Scientist: The target is 4-fold beta flower domain-containing protein: MLTFYDKNGKPIAYLDDDNESIFLYNGSPVAWLSDDTVYSYSGKVLGWFQDGWIRDLNGNCVFFSDNASGGPAKPAKQAKPARGAKSARPAKGARHARPAKSAKSVSWSILSNDSFFK

The starting minibinder is: SEIFQTPEFREFQERFVRIMRREKGPAAAAKAERLRRAGDEDANIQLLQFAYDNRAAVRTDPEAFRLLERLVDRVQQ

Predicted structure:
Amino acid sequence: MLTFYDKNGKPIAYLDDDNESIFLYNGSPVAWLSDDTVYSYSGKVLGWFQDGWIRDLNGNCVFFSDNASGGPAKPAKQAKPARGAKSARPAKGARHARPAKSAKSVSWSILSNDSFFK
Amino acid sequence: SEIFQTPEFREFQERFVRIMRREKGPAAAAKAERLRRAGDEDANIQLLQFAYDNRAAVRTDPEAFRLLERLVDRVQQ
Repeated sequence: MLTFYDKNGKPIAYLDDDNESIFLYNGSPVAWLSDDTVYSYSGKVLGWFQDGWIRDLNGNCVFFSDNASGGPAKPAKQAKPARGAKSARPAKGARHARPAKSAKSVSWSILSNDSFFK
Repeated sequence: SEIFQTPEFREFQERFVRIMRREKGPAAAAKAERLRRAGDEDANIQLLQFAYDNRAAVRTDPEAFRLLERLVDRVQQ
């Protein structure tokens, strides 16, 4: 399990032990990882997982993990809440075409909160 | 999103182009204007991101800064 923290150090989501499914801490399934690409369950490309960072489509840093390097300064991590009971994952929609990857930015994304997954 | 169809967002776009020209020069203003003219949702998110990255410059216009704070907050809801 790998926790994703926002720009305030708040734990927002985690990568499950399957190294694929991403859940919010309330147990809601929100995304899935294929190689370095983060997909919504509708198949929309949300961003990239690179160097321990979840990045938006424009390369700005959304969430950091414990392994994150090469982004903005990481804040102190807030305490992790208990994980909520997982809801059933929806069927994966057909993947949308991936856009060209933007250059990796050192800036925090304005999408650095749970609305990133919407 | 409906936040990008508001007079507040349009006013912010106009102020922000002027701020970038004054504070960062014509290349920065041209980038802001390109995003304004593209006008799709991704360009509008990129415009707010560019403004957020340059918030020290935006602070030189207190009304623009208040608009930026409100717009970013609404994007995050």

Colleague: All structures and binding changes here are computed predictions, not laboratory measurements.

Scientist: What does Q76N do, in the binder's fourth helix?

Colleague: Q76 hydrogen-bonds to the target's I110 backbone and also contacts N113. The swap brings a large predicted gain and becomes the reference. N76 keeps the I110 bond, rests against target L111, and adds hydrogen bonds to S112, including its backbone, and S115. The shorter amide seems well placed for this polar cluster.

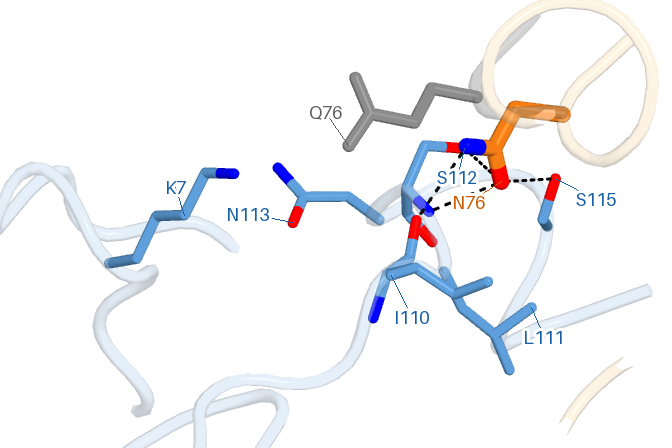
Q76N, with the old side chain gray, the new one orange, and target residues, including I110, S112 and S115, blue. The close-ups each come from a single predicted structure, whose polar contacts are dashed; the text follows the consensus of the predictions, so the two can differ.

Scientist: And L48Y, in the third helix?

Colleague: L48 only grazes target I110. The variant is a far poorer predicted binder, with no reliable placement on the target. Tyrosine may be too bulky here.

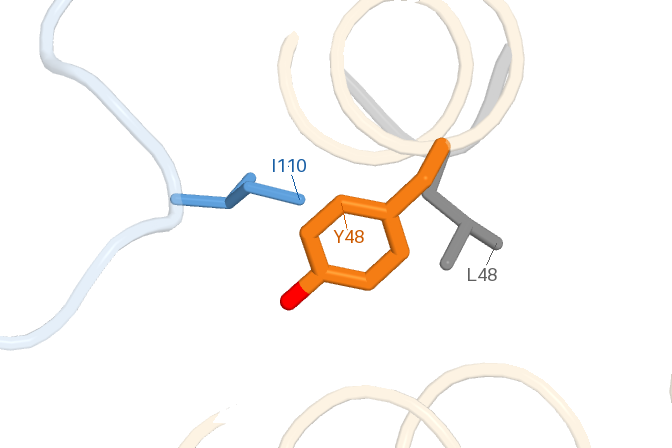
L48Y overlaid on the reference's pose, beside target I110.

Scientist: What about tyrosine at 76, N76Y?

Colleague: N76 hydrogen-bonds to target I110, S112 and S115. Predicted affinity is much lower, and no dependable binding arrangement emerges. A large ring probably cannot reproduce the small amide's bonds.

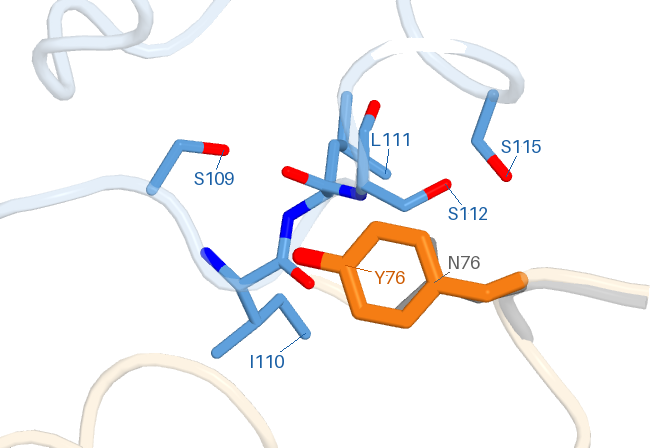
N76Y overlaid on the reference's pose, near target I110, S112 and S115.

Scientist: How does D53N fare, in the third helix?

Colleague: D53 hydrogen-bonds to target S107. Predicted binding is essentially unchanged, so the reference keeps aspartate. N53 makes the same bond, suggesting that the negative charge is dispensable.

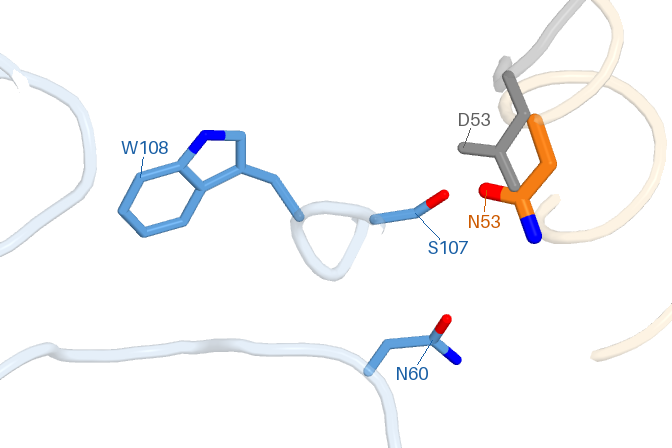
D53N with target N60, S107 and W108.

Scientist: And next door, Y52R?

Colleague: Y52 lies against target I110. This swap is expected to reduce affinity sharply. Arginine still meets I110, but puts its positive charge near target K7, so repulsion is a likely cause.

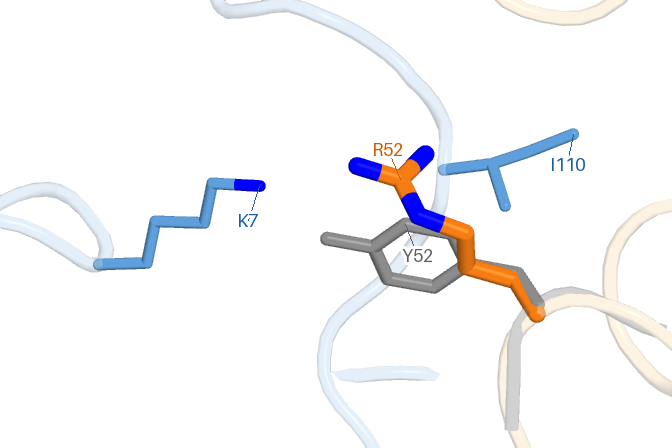
Y52R with target K7 and I110.

Scientist: What happens with Q77Y, at the binder's tail?

Colleague: Q77 hydrogen-bonds through its backbone to target K118. The result is a large predicted loss. That bond disappears and tyrosine merely brushes target N113, perhaps because the ring repositions the tail.

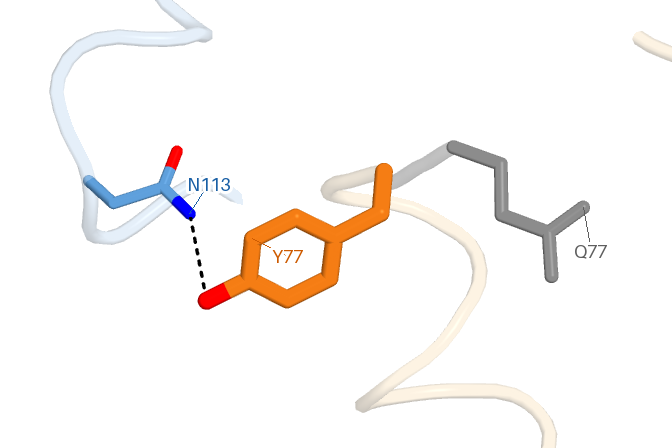
Q77Y beside target N113.

Scientist: Back at 48, what about L48H?

Colleague: Leucine has only its light contact with target I110. With histidine, predicted affinity falls steeply and the binder's position is uncertain. A polar ring may fit poorly where leucine supports the binder's own fold.

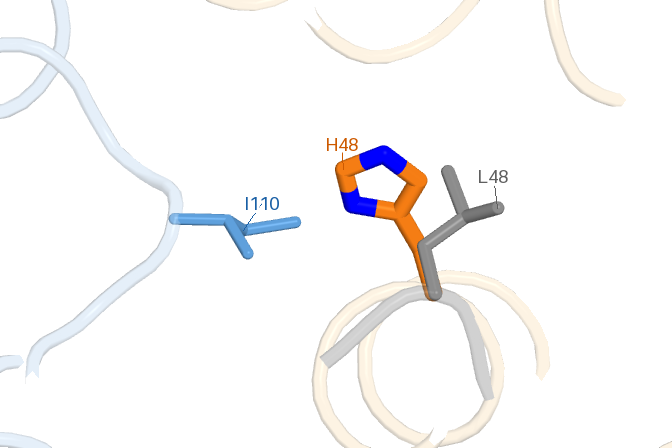
L48H overlaid on the reference's pose, beside target I110.

Scientist: And V72A, in the fourth helix?

Colleague: V72 also lightly touches target I110. Alanine makes a much poorer predicted binder, without a trustworthy pose. Trimming the side chain may leave a gap in the hydrophobic surface around I110.

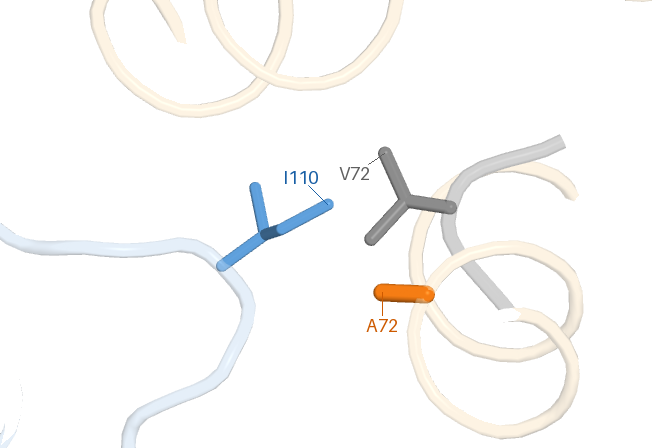
V72A beside target I110.

Scientist: How about L48M?

Colleague: This again replaces the leucine at the edge of target I110. It is a predicted loss, though milder than with the rings. Methionine makes similarly faint contact, so the contacts don't explain the drop.

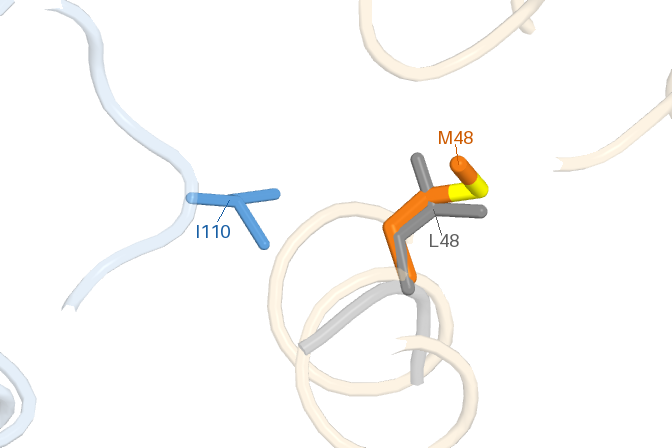
L48M beside target I110.

Scientist: What does N76D do?

Colleague: N76 bonds to target S112 and S115 and the I110 backbone. Predicted affinity is far lower. Aspartate holds S112 but loses the other bonds, even as binder V72 and V75 settle against target I110. Its side chain cannot donate a hydrogen bond, which probably matters here.

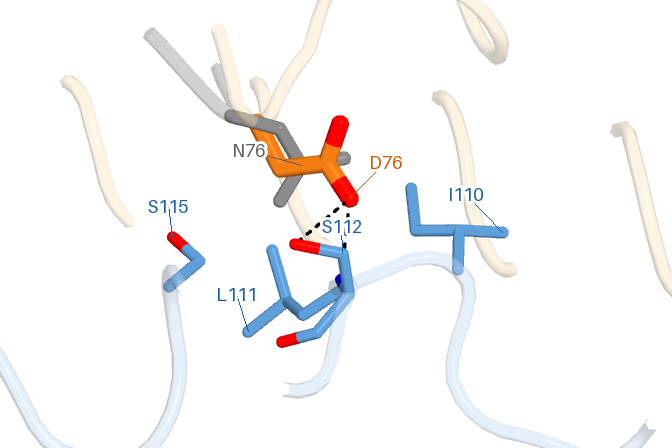
N76D with target I110, L111, S112 and S115.

Scientist: And N44S with I45L, both in the third helix?

Colleague: N44 has no consistent target contact, while I45 skims target N58 and I110. The pair is expected to enhance affinity, and both swaps enter the reference. S44 makes no lasting contact either, while L45 sits firmly against I110. That closer fit could explain the gain, but neither swap is assessed alone.

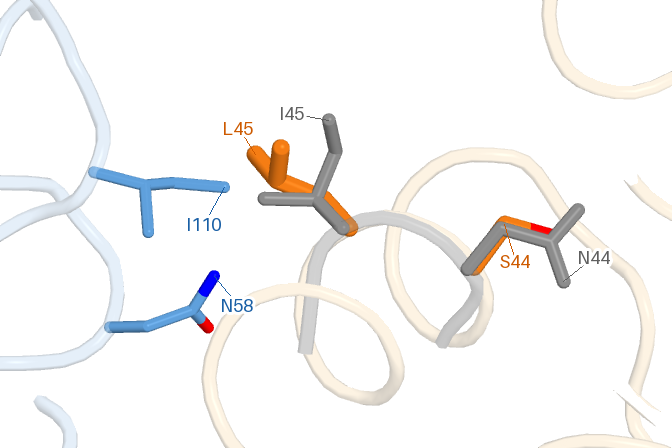
I45L and N44S with target N58 and I110.

Scientist: What about D53L together with V72L?

Colleague: D53 bonds to target S107, and V72 just reaches target I110. Together the swaps give a large predicted loss. L72 makes fuller contact with I110, but L53 cannot keep the S107 bond. The missing bond, crowding at 72, or both could be responsible.

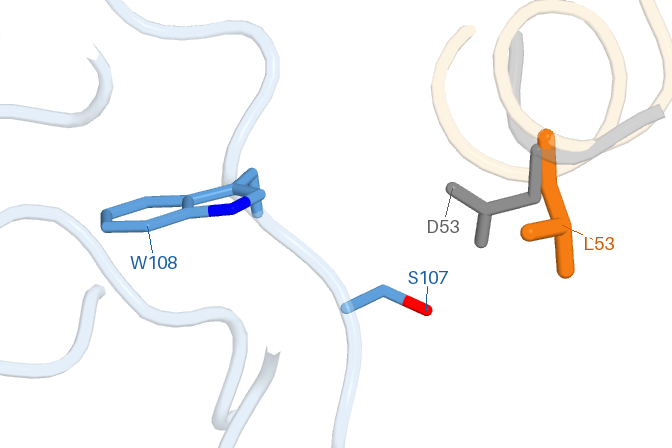
D53L with target S107 and W108.

Scientist: How does Q46H fare, in the third helix?

Colleague: Q46 rests against target N58. The variant is a far poorer predicted binder. Histidine hardly reaches N58, and binder D42 loses its hydrogen bond to that residue too. The ring seems to unsettle neighbouring contacts.

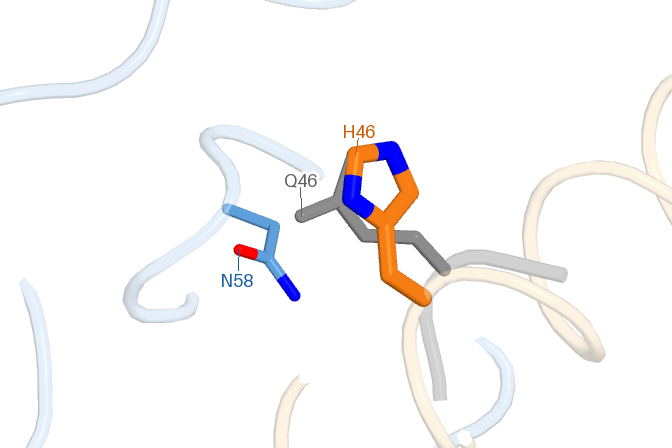
Q46H beside target N58.

Scientist: And D42S with L48W, along the same helix?

Colleague: D42 has that bond to target N58, and L48 grazes target I110. Predicted affinity is much lower, with no reliable placement. Tryptophan is suspect given the other rings at 48, but the two effects cannot be separated.

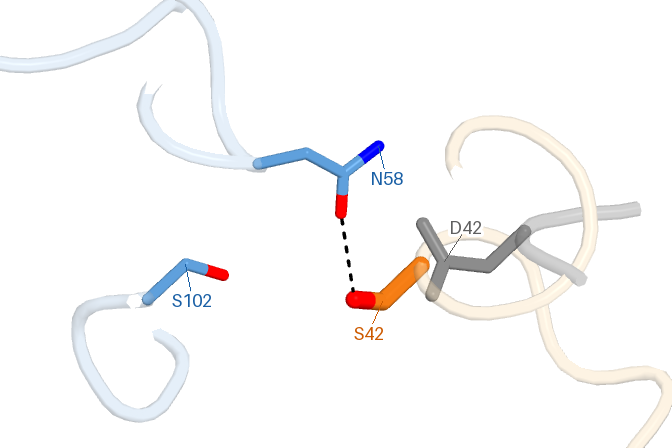
D42S with target N58 and S102.

Scientist: What if N76Q restores the original glutamine?

Colleague: N76 still bonds to target I110, S112 and S115. Reverting is expected to reduce affinity greatly. Glutamine keeps the I110 bond and its backbone bonds to target N113, while binder L48 leans further onto I110. Apparently that cannot replace the lost bonds to S112 and S115.

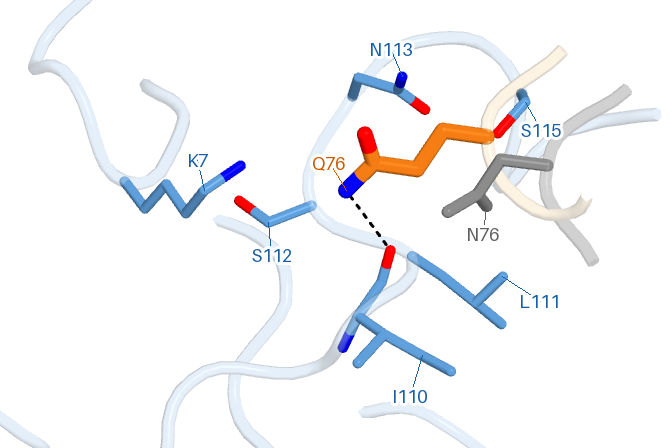
N76Q with target I110, S112, N113 and S115.

Scientist: What about Q49V in the third helix with V75I in the fourth?

Colleague: Q49 hydrogen-bonds to the target backbone at W108 and I110 and lies against N60 and S109. Binder V75 brushes target L111 and S115. The predicted loss is large, and the pose is unresolved. Valine's side chain cannot make glutamine's bonds, a plausible cause, although V75I may contribute.

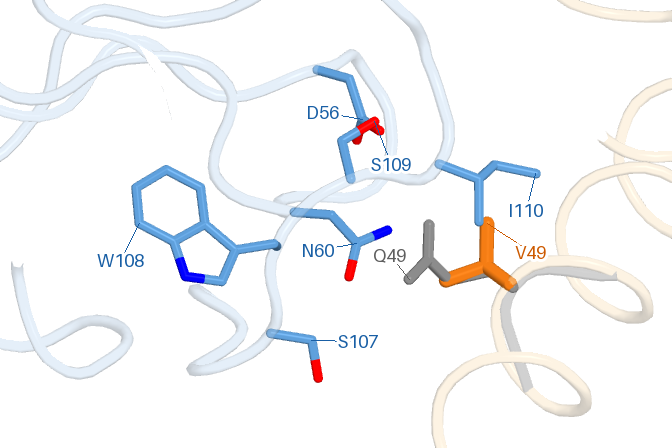
Q49V overlaid on the reference's pose, near target N60, W108, S109 and I110.

Scientist: And D53N combined with N76Q?

Colleague: D53 bonds to target S107, and N76 to target I110, S112 and S115. This is a much poorer predicted binder. N53 now only skims target N60 and S107, and Q76 again gives up S112 and S115. Since D53N alone is neutral in an earlier reference and N76Q alone is costly, glutamine probably accounts for most of the loss.

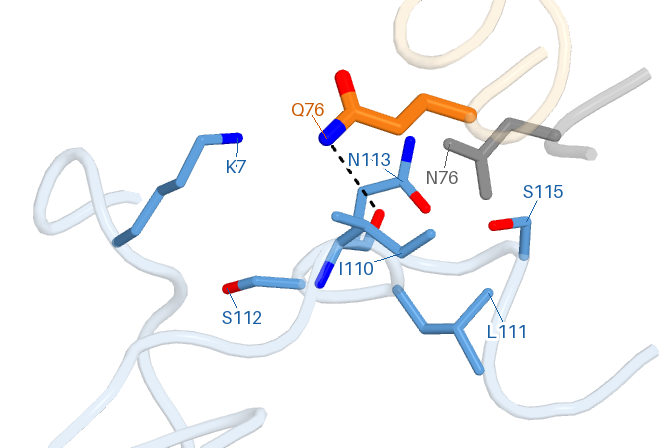
N76Q with target I110, S112, N113 and S115.

Scientist: What does D42L do?

Colleague: D42 hydrogen-bonds to target N58. Predicted affinity is higher, and this variant becomes the reference. Leucine nestles against target L57 and P99 while its backbone bonds to N58. It seems to gain a hydrophobic patch without giving up the polar partner.

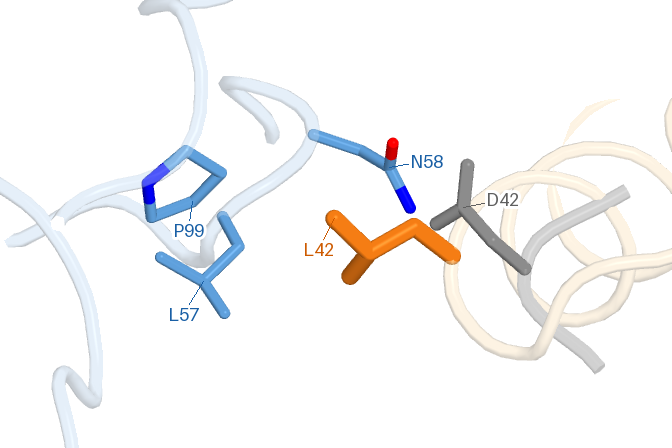
D42L with target L57, N58 and P99.

Scientist: Which design is best overall?

Colleague: The one carrying D42L, N44S, I45L and Q76N, a far better predicted binder than the start, with a confidently modelled interface: SEIFQTPEFREFQERFVRIMRREKGPAAAAKAERLRRAGDELASLQLLQFAYDNRAAVRTDPEAFRLLERLVDRVNQ

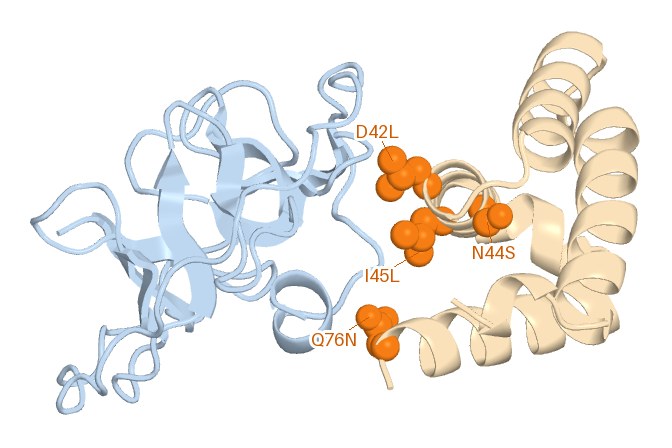
The final complex, with the target pale blue, the binder pale orange, and side chains that differ from the start as orange spheres.

Scientist: So what does this target want from a binder?

Colleague: The predictions favor precise hydrogen bonding along the target stretch from S107 to S115. Binder position 76 calls for asparagine, since longer, charged and aromatic replacements all fare much worse. Binder Q49 supplies an amide for the target backbone, and position 53 suits a partner for target S107, whether aspartate or asparagine.

They also favor hydrophobic contact around target I110, from binder Y52 and V72, with L45 possibly helping. At binder 42, leucine reaches target L57 and P99. Binder Q46 is worth keeping against target N58, and it also bonds to target N60 in the final design, while the binder's Q77 backbone holds target K118.

The predictions argue against positive charge near target K7, rings at binder 46, 48 or 77, and shrinking binder V72. Light contact does not make a position free to change: binder L48 scarcely meets the target, yet every variant replacing it has lower predicted affinity.